# Fitting a nanobody to an aromatic surface

How do you hold a surface that is both oily and polar? Our target, a bacterial DUF1036 domain-containing protein, presents tyrosines and a tryptophan beside loops bearing asparagine and arginine. A binder must cover the rings without stranding the groups that need hydrogen bonds.

Here is the target: MLKFVNATTQDIWVSYMFYSPDVCSDEGGNWQAIGWYHMAPGGSTVPYANDLDDVHNRYWCYYAENADRSVVWAGPYSVYAPENGAAFNRCYQIGDTASRIIGMRLFDVGDNDNFTMTLTR

And here is our starting nanobody: QVQLVESVGGLVQPGDSLRLSCAASGPTLIILVTAWFRQVPGKEREFVSHIKYTGSTEYADSVEGRFTISRDSAKRTVYLQMNTLAPEDTAAYYCAARDSPDDASRDPKTYQSWGQGTLVTVSS

Computed backbone of the complex, before any changes:
């Protein structure tokens, strides 16, 4: 499983992205982005419950922000996401005019079936 | 779509050096491996070198010790330094990128993004 922990004093929204060439073909960019998951201060979420090695790629992505976007955990991989924090599940390369761009950051889960990302600031 | 742009190649003499670059642009593809392949007309693309996201490098036996692959992450650019060039190094050189770090990274068929190629000619 992939678990996120909110070790901050703020509400945090997280989205993640994983290697998914069967669902998201080359036109979809081979990666699948899913969000938003809300965490109250000190809370946690498990957005991906299966064994991580089932994905066949040890590199994953996430993006996180607080309510007013004054604090973000971001990287260079642009993804289209709903403006209002609505649930989404889409292929990396797919977007629309009603979306905003978020920057996913890459991280390595290693050879593990389970991984916890703790957001501290 | 990731755009891969190779530097201009050239005509050089045996023993010369040449440095190729491969610049990536666009936010569309996650790049975990960047590789150089080369092709002589009438032959299949041949693996030259790759660099993984971790910085790990590999070389074909025919170029090891003469060629060096490196990366400048800030410029999103990968380089191939080619030293001690010989006539047998004459080929079209292609950079390629992929979003999986698995064992098949020497197989050109596993790469989804390709540059347009640049010609390197080593005179005899």
């Amino acid at each position: 499983m992939l678990k996120f922990v909110n070790a901050t004093t703020q509400d945090i929204w997280v989205s993640y992205m994983f290697y998914s060439p069967d669902v998201c073909s080359d036109e979809g960019g081979n990666w699948q982005a899913i969000g938003w998951y809300h965490m109250a201060p000190g809370g946690s979420t498990v957005p991906y419950a299966n064994d991580l090695d089932d994905v066949h790629n040890r590199y994953w992505c996430y993006y996180a922000e607080n309510a007013d976007r004054s604090v973000v955990w971001a990287g260079p991989y642009s993804v289209y996401a709903p403006e209002n924090g609505a649930a989404f599940n889409r292929c990396y390369q797919i977007g629309d005019t009603a979306s905003r761009i978020i920057g996913m950051r890459l991280f390595d889960v290693g050879d593990n079936d389970n991984f916890t990302m703790t957001l501290t600031r | 779509q990731v755009q891969l742009v190779e530097s201009v190649g050239g005509l050089v003499q045996p023993g010369d050096s040449l440095r190729l670059s491969c610049a990536a642009s666009g936010p569309t593809l996650i790049i975990l491996v960047t590789a150089w392949f080369r092709q002589v007309p009438g032959k299949e693309r041949e693996f030259v070198s790759h660099i993984k996201y971790t910085g790990s490098t590999e070389y074909a036996d025919s170029v090891e010790g003469r060629f060096t692959i490196s990366r400048d992450s800030a410029k999103r650019t990968v380089y191939l330094q080619m030293n001690t060039l010989a006539p047998e190094d004459t080929a079209a050189y292609y950079c390629a990128a992929r979003d999986s770090p698995d064992d098949a990274s020497r197989d050109p068929k596993t790469y989804q993004s390709w540059g347009q190629g640049t010609l390197v000619t080593v005179s005899s």

We number each chain sequentially, without an antibody scheme. Every structure and binding effect here comes from computation, not experiment.

In the starting model, the binder's CDR1 loop sets Ile30 against target Trp31, Tyr77 and Tyr92, and Leu32 against target Tyr59. Binder Tyr53 in CDR2 and Pro101 in CDR3 also meet Tyr59, while binder Asp99 hydrogen-bonds to target Asn30, Trp31 and Asn57. Each step mutates the best design so far, which we call the incumbent.

## CDR1, CDR2 and the target's rings

We begin with I30L/L32I/D99S, which is predicted to bind far less strongly than the incumbent. No reliable bound structure emerges. Two mutations reshape side chains lying on target rings, and the third removes the carboxylate facing target Asn30 and Trp31, so we cannot divide the blame.

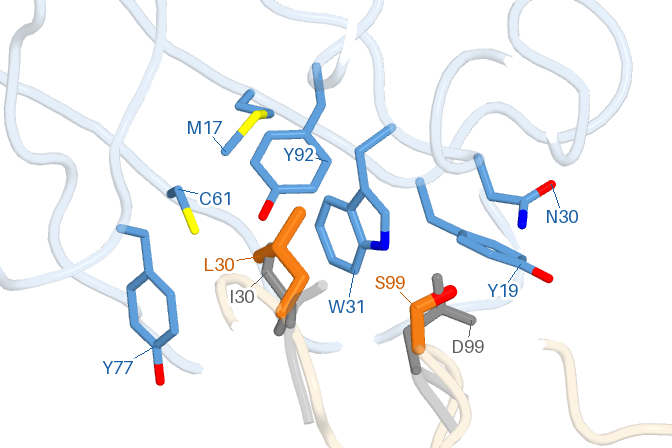
I30L and D99S near target Asn30, Trp31 and Tyr77, with old side chains gray, new ones orange and target residues blue. Dashes in these pictures mark polar contacts in a single prediction; the discussion ignores those that don't recur across predictions.

Given Y53S, the binder is expected to bind much worse. Its Tyr53 rests on target Tyr59 and Leu106, and with serine the model finds no convincing placement. Presumably a small hydroxyl cannot replace the ring's broad surface.

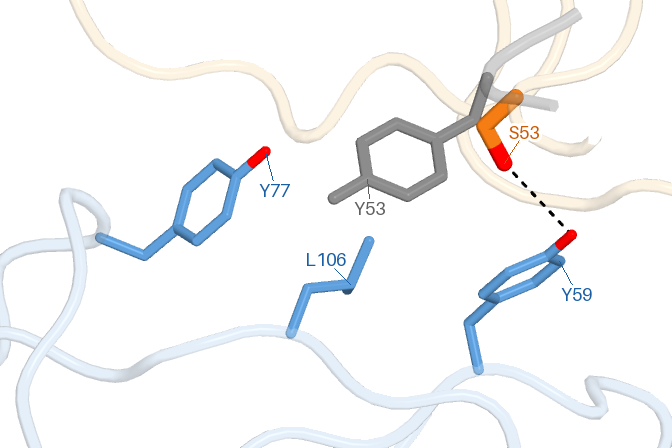
Y53S beside target Tyr59 and Leu106.

The I30K/L32Y/S100Y variant is predicted to lose a great deal of affinity, and its docking becomes uncertain. It brings a charge among the target's rings and adds bulk at two positions, including binder Ser100, which only grazes target Tyr19 and Asn57. Any of these could hurt.

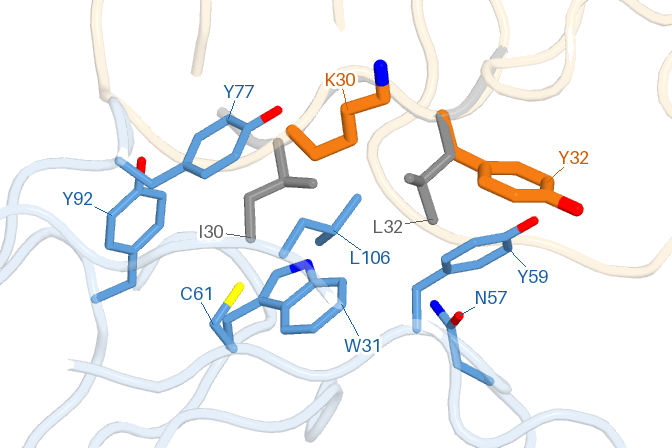
I30K and L32Y overlaid on the incumbent's pose, near target Trp31, Tyr59 and Tyr77.

As modelled, I30W/L32S/T54M appears to bind far more weakly, again without a dependable pose. Tryptophan may crowd the space that binder Ile30 fills, while serine gives up Leu32's oily contact with target Tyr59. Neither is separated from the mutation at 54.

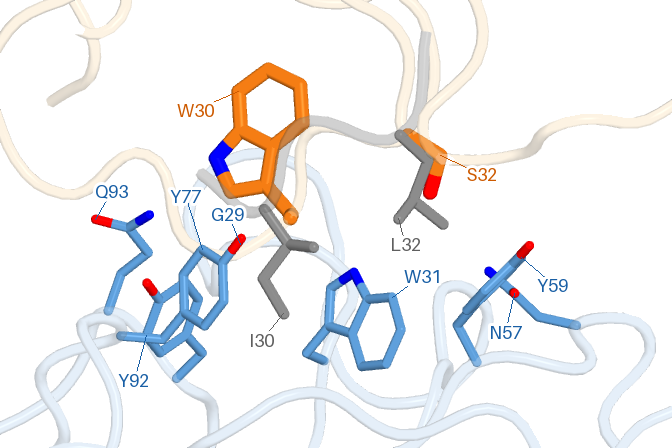
I30W and L32S overlaid on the incumbent's pose, near target Trp31, Tyr59 and Tyr92.

With T54D, the nanobody is predicted to bind better, and this becomes the incumbent. Threonine and aspartate alike only brush target Tyr59, so the contacts do not explain the gain.

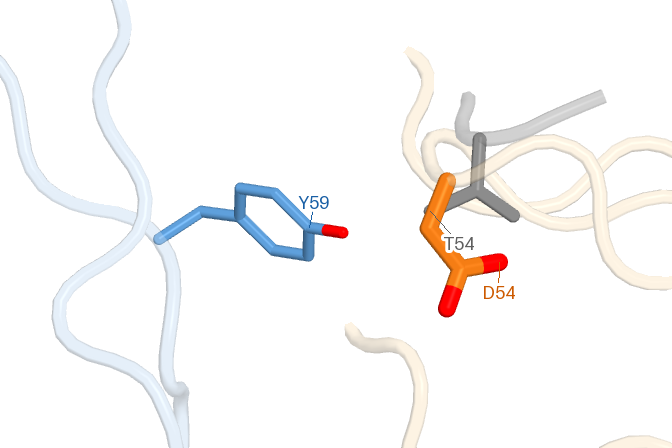
T54D beside target Tyr59.

## CDR3 and the target's asparagines

P101K is expected to cost much of the affinity. Binder Pro101 lies against target Tyr59, whereas the lysine variant has no credible pose. Perhaps a flexible, positive side chain is unwelcome so near target Arg58.

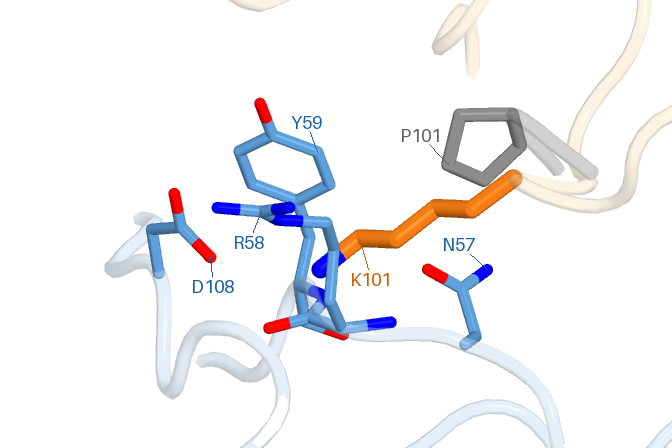
P101K overlaid on the incumbent's pose, near target Asn57, Arg58 and Tyr59.

The prediction is that T28A/D99N/P101R binds far less strongly, with no trustworthy complex. Binder Thr28 touches target Tyr92 and makes a backbone hydrogen bond there. We trim it, neutralize Asp99 and again make 101 positive, so several causes are possible.

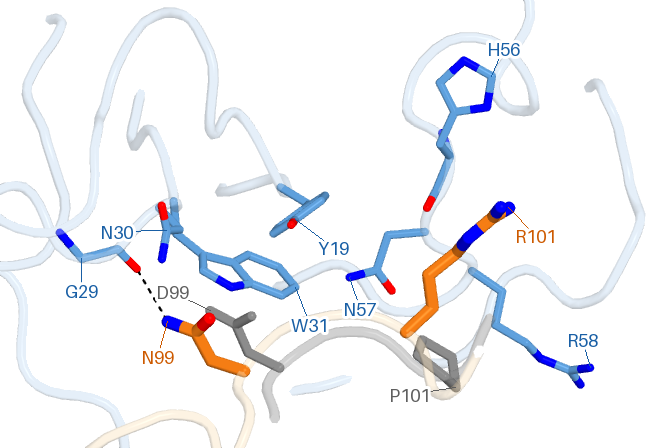
D99N and P101R near target Asn30, Trp31 and Arg58.

Give the binder Y53S/S100T/P101N and it is expected to bind much worse. Its placement is unresolved. Y53S alone already does that, so we learn little about its two CDR3 companions.

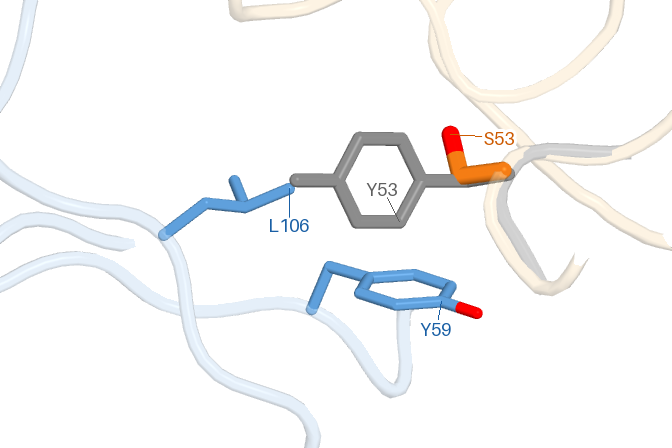
Y53S overlaid on the incumbent's pose, beside target Tyr59 and Leu106.

D99S on its own is predicted to lose affinity heavily. Serine keeps the backbone hydrogen bond to target Asn57 and leans on target Trp31, but aspartate's hydrogen bonds to Asn30 and Trp31 disappear. We can infer that those bonds matter, and that serine is too short to make them.

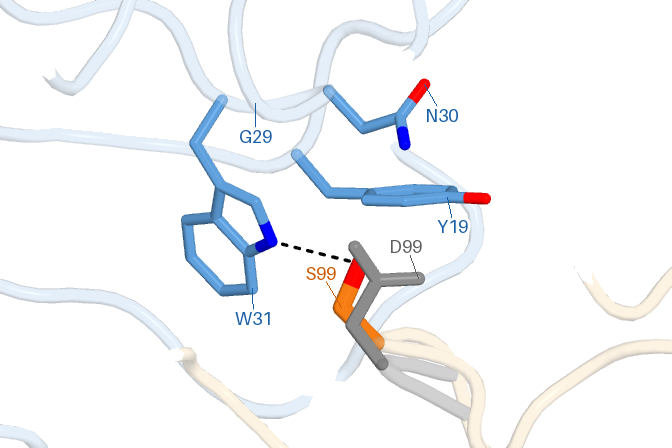
D99S near target Asn30 and Trp31.

As modelled, S100A seems to bind about as strongly as the incumbent, which stays. Serine skims target Tyr19, His56 and Asn57, while alanine settles against Tyr19. The hydroxyl seems dispensable.

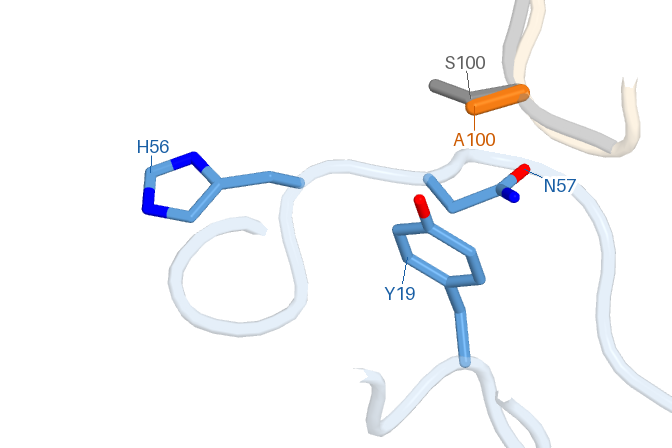
S100A near target Tyr19, His56 and Asn57.

With D99S/P101F/S105T, binding is expected to be worse. The bonds to target Asn30 and Trp31 vanish again, and binder position 105 makes no lasting contact either way. However, Phe101 covers target Arg58 as well as Tyr59, and the predicted loss is smaller than for D99S alone. The ring may compensate, though it is not isolated here.

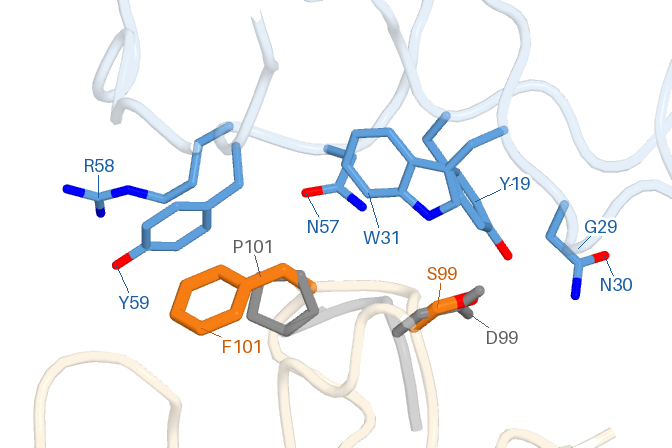
D99S and P101F near target Asn30, Trp31, Arg58 and Tyr59.

## The rim of the interface

L29V/E58G/P108E is predicted to gain affinity, and we carry all three mutations forward. Binder Val29 lightly touches target Tyr77 and Tyr92, as leucine does, and adds Gln93. Binder positions 58 and 108 make no sustained contact. Elsewhere, binder Thr28 now packs against target Pro76, and Asp99 against target Asn30. The loops may sit differently, but no single mutation can claim the credit.

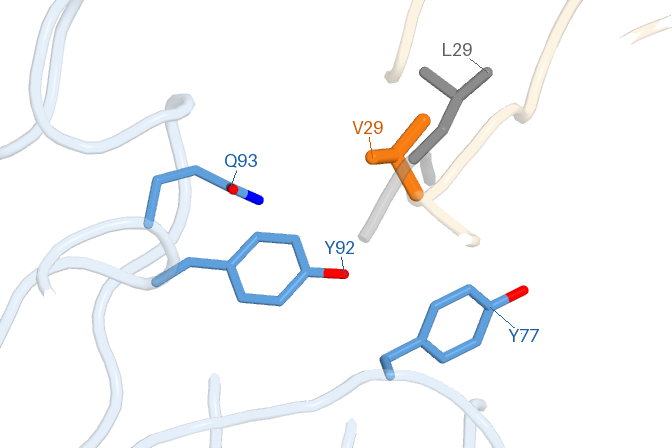
L29V near target Tyr77, Tyr92 and Gln93.

V29L/R98K/S100A is computed to bind less strongly than this new incumbent. The touch on target Gln93 goes, along with both packing contacts just gained. Binder position 98 has no steady partner, and alanine at 100 meets target Tyr19 just as serine now does. That points tentatively to position 29, although R98K could act indirectly.

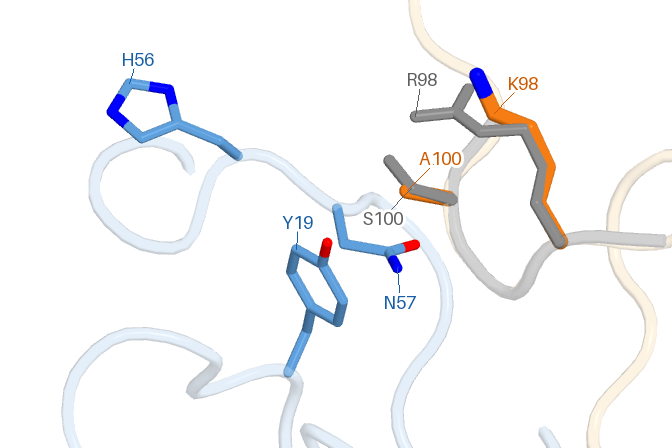
S100A and R98K, with target Tyr19, His56 and Asn57.

## The faces of target Tyr19 and Tyr59

If we introduce D99S/S100P/P101V, the binder is predicted to bind far worse. No clear binding mode remains. Losing the Asp99 carboxylate could suffice, and moving the proline may also distort CDR3.

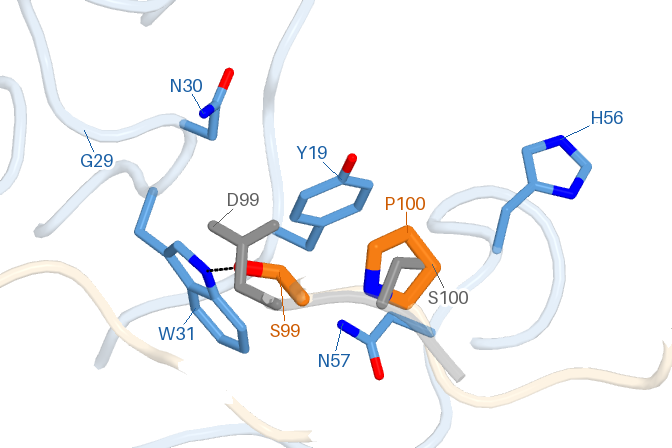
D99S and S100P near target Tyr19, Asn30 and Trp31.

S100V/P101F/Q112D is expected to gain affinity, and it becomes the incumbent. Binder Val100 packs against target Tyr19 and Asn57. Phe101 covers target Arg58 and Tyr59, and its backbone hydrogen-bonds to Asn57 and to the backbone of Arg58. Unlike proline, phenylalanine has a backbone NH to donate, which may help.

Binder position 112 still only grazes target Asn30, while Leu32 picks up target Leu106. The extra packing by binder Thr28 and Asp99 on target Pro76 and Asn30 drops away, so it seems inessential. The gain belongs to the three mutations together.

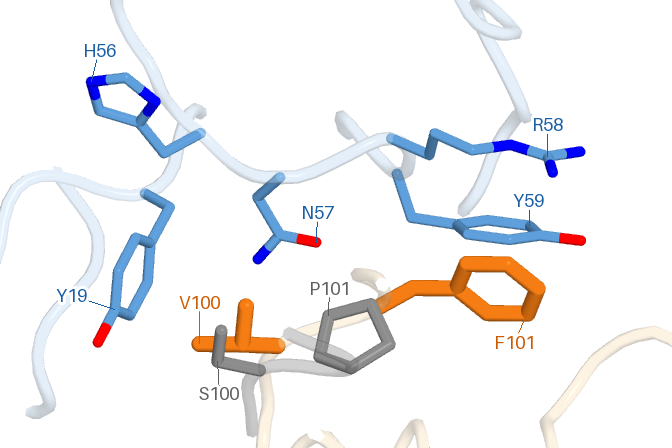
P101F and S100V near target Tyr19, Asn57, Arg58 and Tyr59.

The prediction is that L32W binds far less strongly. Binder Leu32 now nestles among target Trp31, Tyr59 and Leu106, and with tryptophan there is no reliable pose. The indole is probably too large.

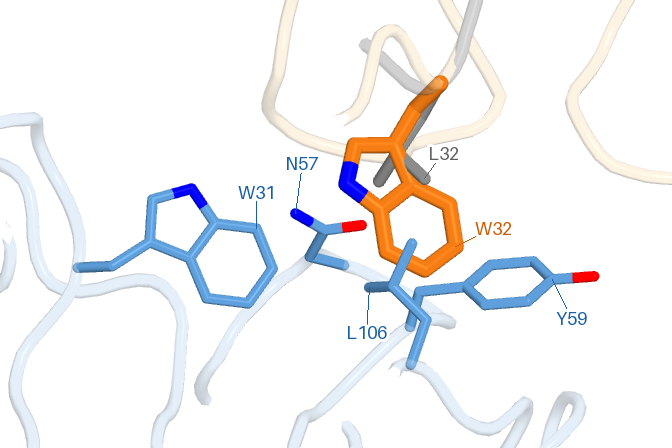
L32W overlaid on the incumbent's pose, near target Trp31, Tyr59 and Leu106.

Given V100E, the nanobody is expected to bind much worse. Glutamate adds a hydrogen bond to target Tyr19, and binder Asp54 forms a salt bridge with target Arg58. Yet valine's packing on target Asn57 goes, as does the backbone bond between Phe101 and Arg58. The new polar contacts apparently cannot repay those losses and the likely cost of partly burying a charge.

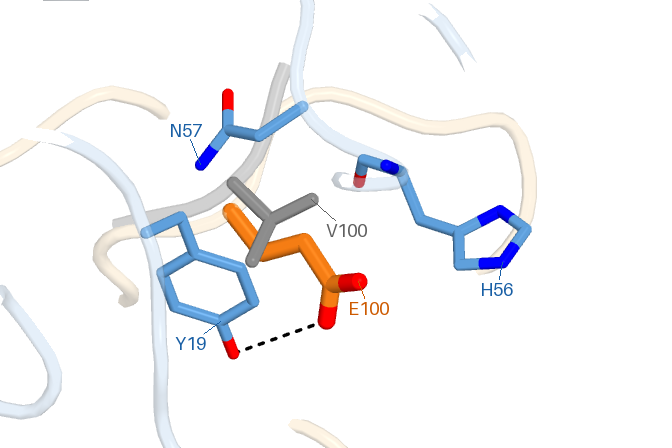
V100E near target Tyr19, His56 and Asn57.

L32G is predicted to lose much of the affinity, and the model cannot place it with confidence. Glycine offers no side chain to target Trp31, Tyr59 and Leu106, and may loosen CDR1. Taken with L32W, this suggests a space suited to a medium-sized hydrophobic residue.

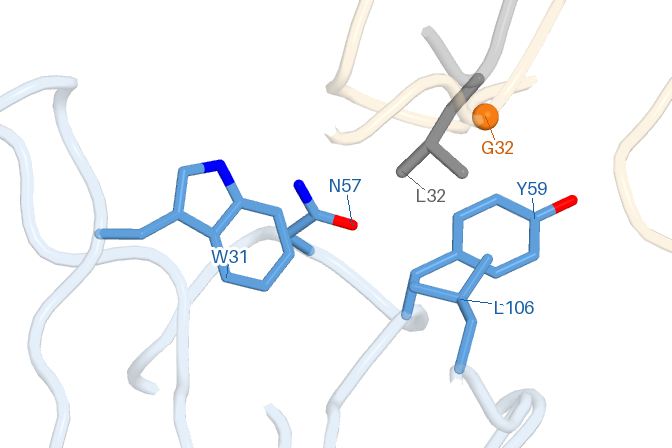
L32G overlaid on the incumbent's pose, near target Trp31, Tyr59 and Leu106.

## The whole interface

Our best design carries L29V/T54D/E58G/S100V/P101F/P108E/Q112D. It is predicted to bind far better than the start, with a confidently modelled interface.

Its sequence is: QVQLVESVGGLVQPGDSLRLSCAASGPTVIILVTAWFRQVPGKEREFVSHIKYDGSTGYADSVEGRFTISRDSAKRTVYLQMNTLAPEDTAAYYCAARDVFDDASRDEKTYDSWGQGTLVTVSS

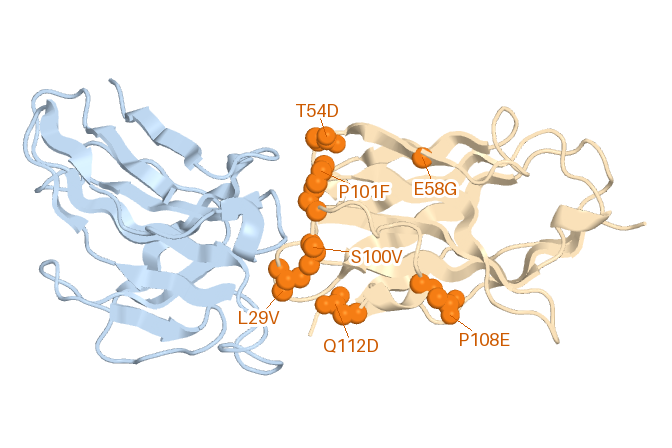
The final complex, with the target pale blue, the binder pale orange and side chains that differ from the start as orange spheres.

So what does this target want? The predictions favor hydrophobic side chains of fitting size on its rings: leucine at binder position 32, and tyrosine at 53 against target Tyr59 and Leu106. Binder Ile30 stays against target Trp31, Tyr77 and Tyr92, with Thr28 also on Tyr77, though neither is mutated alone.

In CDR3, they favor aspartate at 99, hydrogen-bonding to target Asn30 and Trp31, and a small uncharged residue at 100 against target Tyr19. As part of a combination, they favor phenylalanine at 101, with its ring on target Arg58 and Tyr59 and its backbone bonded to that loop. Aspartate at 54 also helps in the models, for unclear reasons.

They disfavor serine at 53 or 99, tryptophan or glycine at 32, glutamate at 100 and lysine at 101.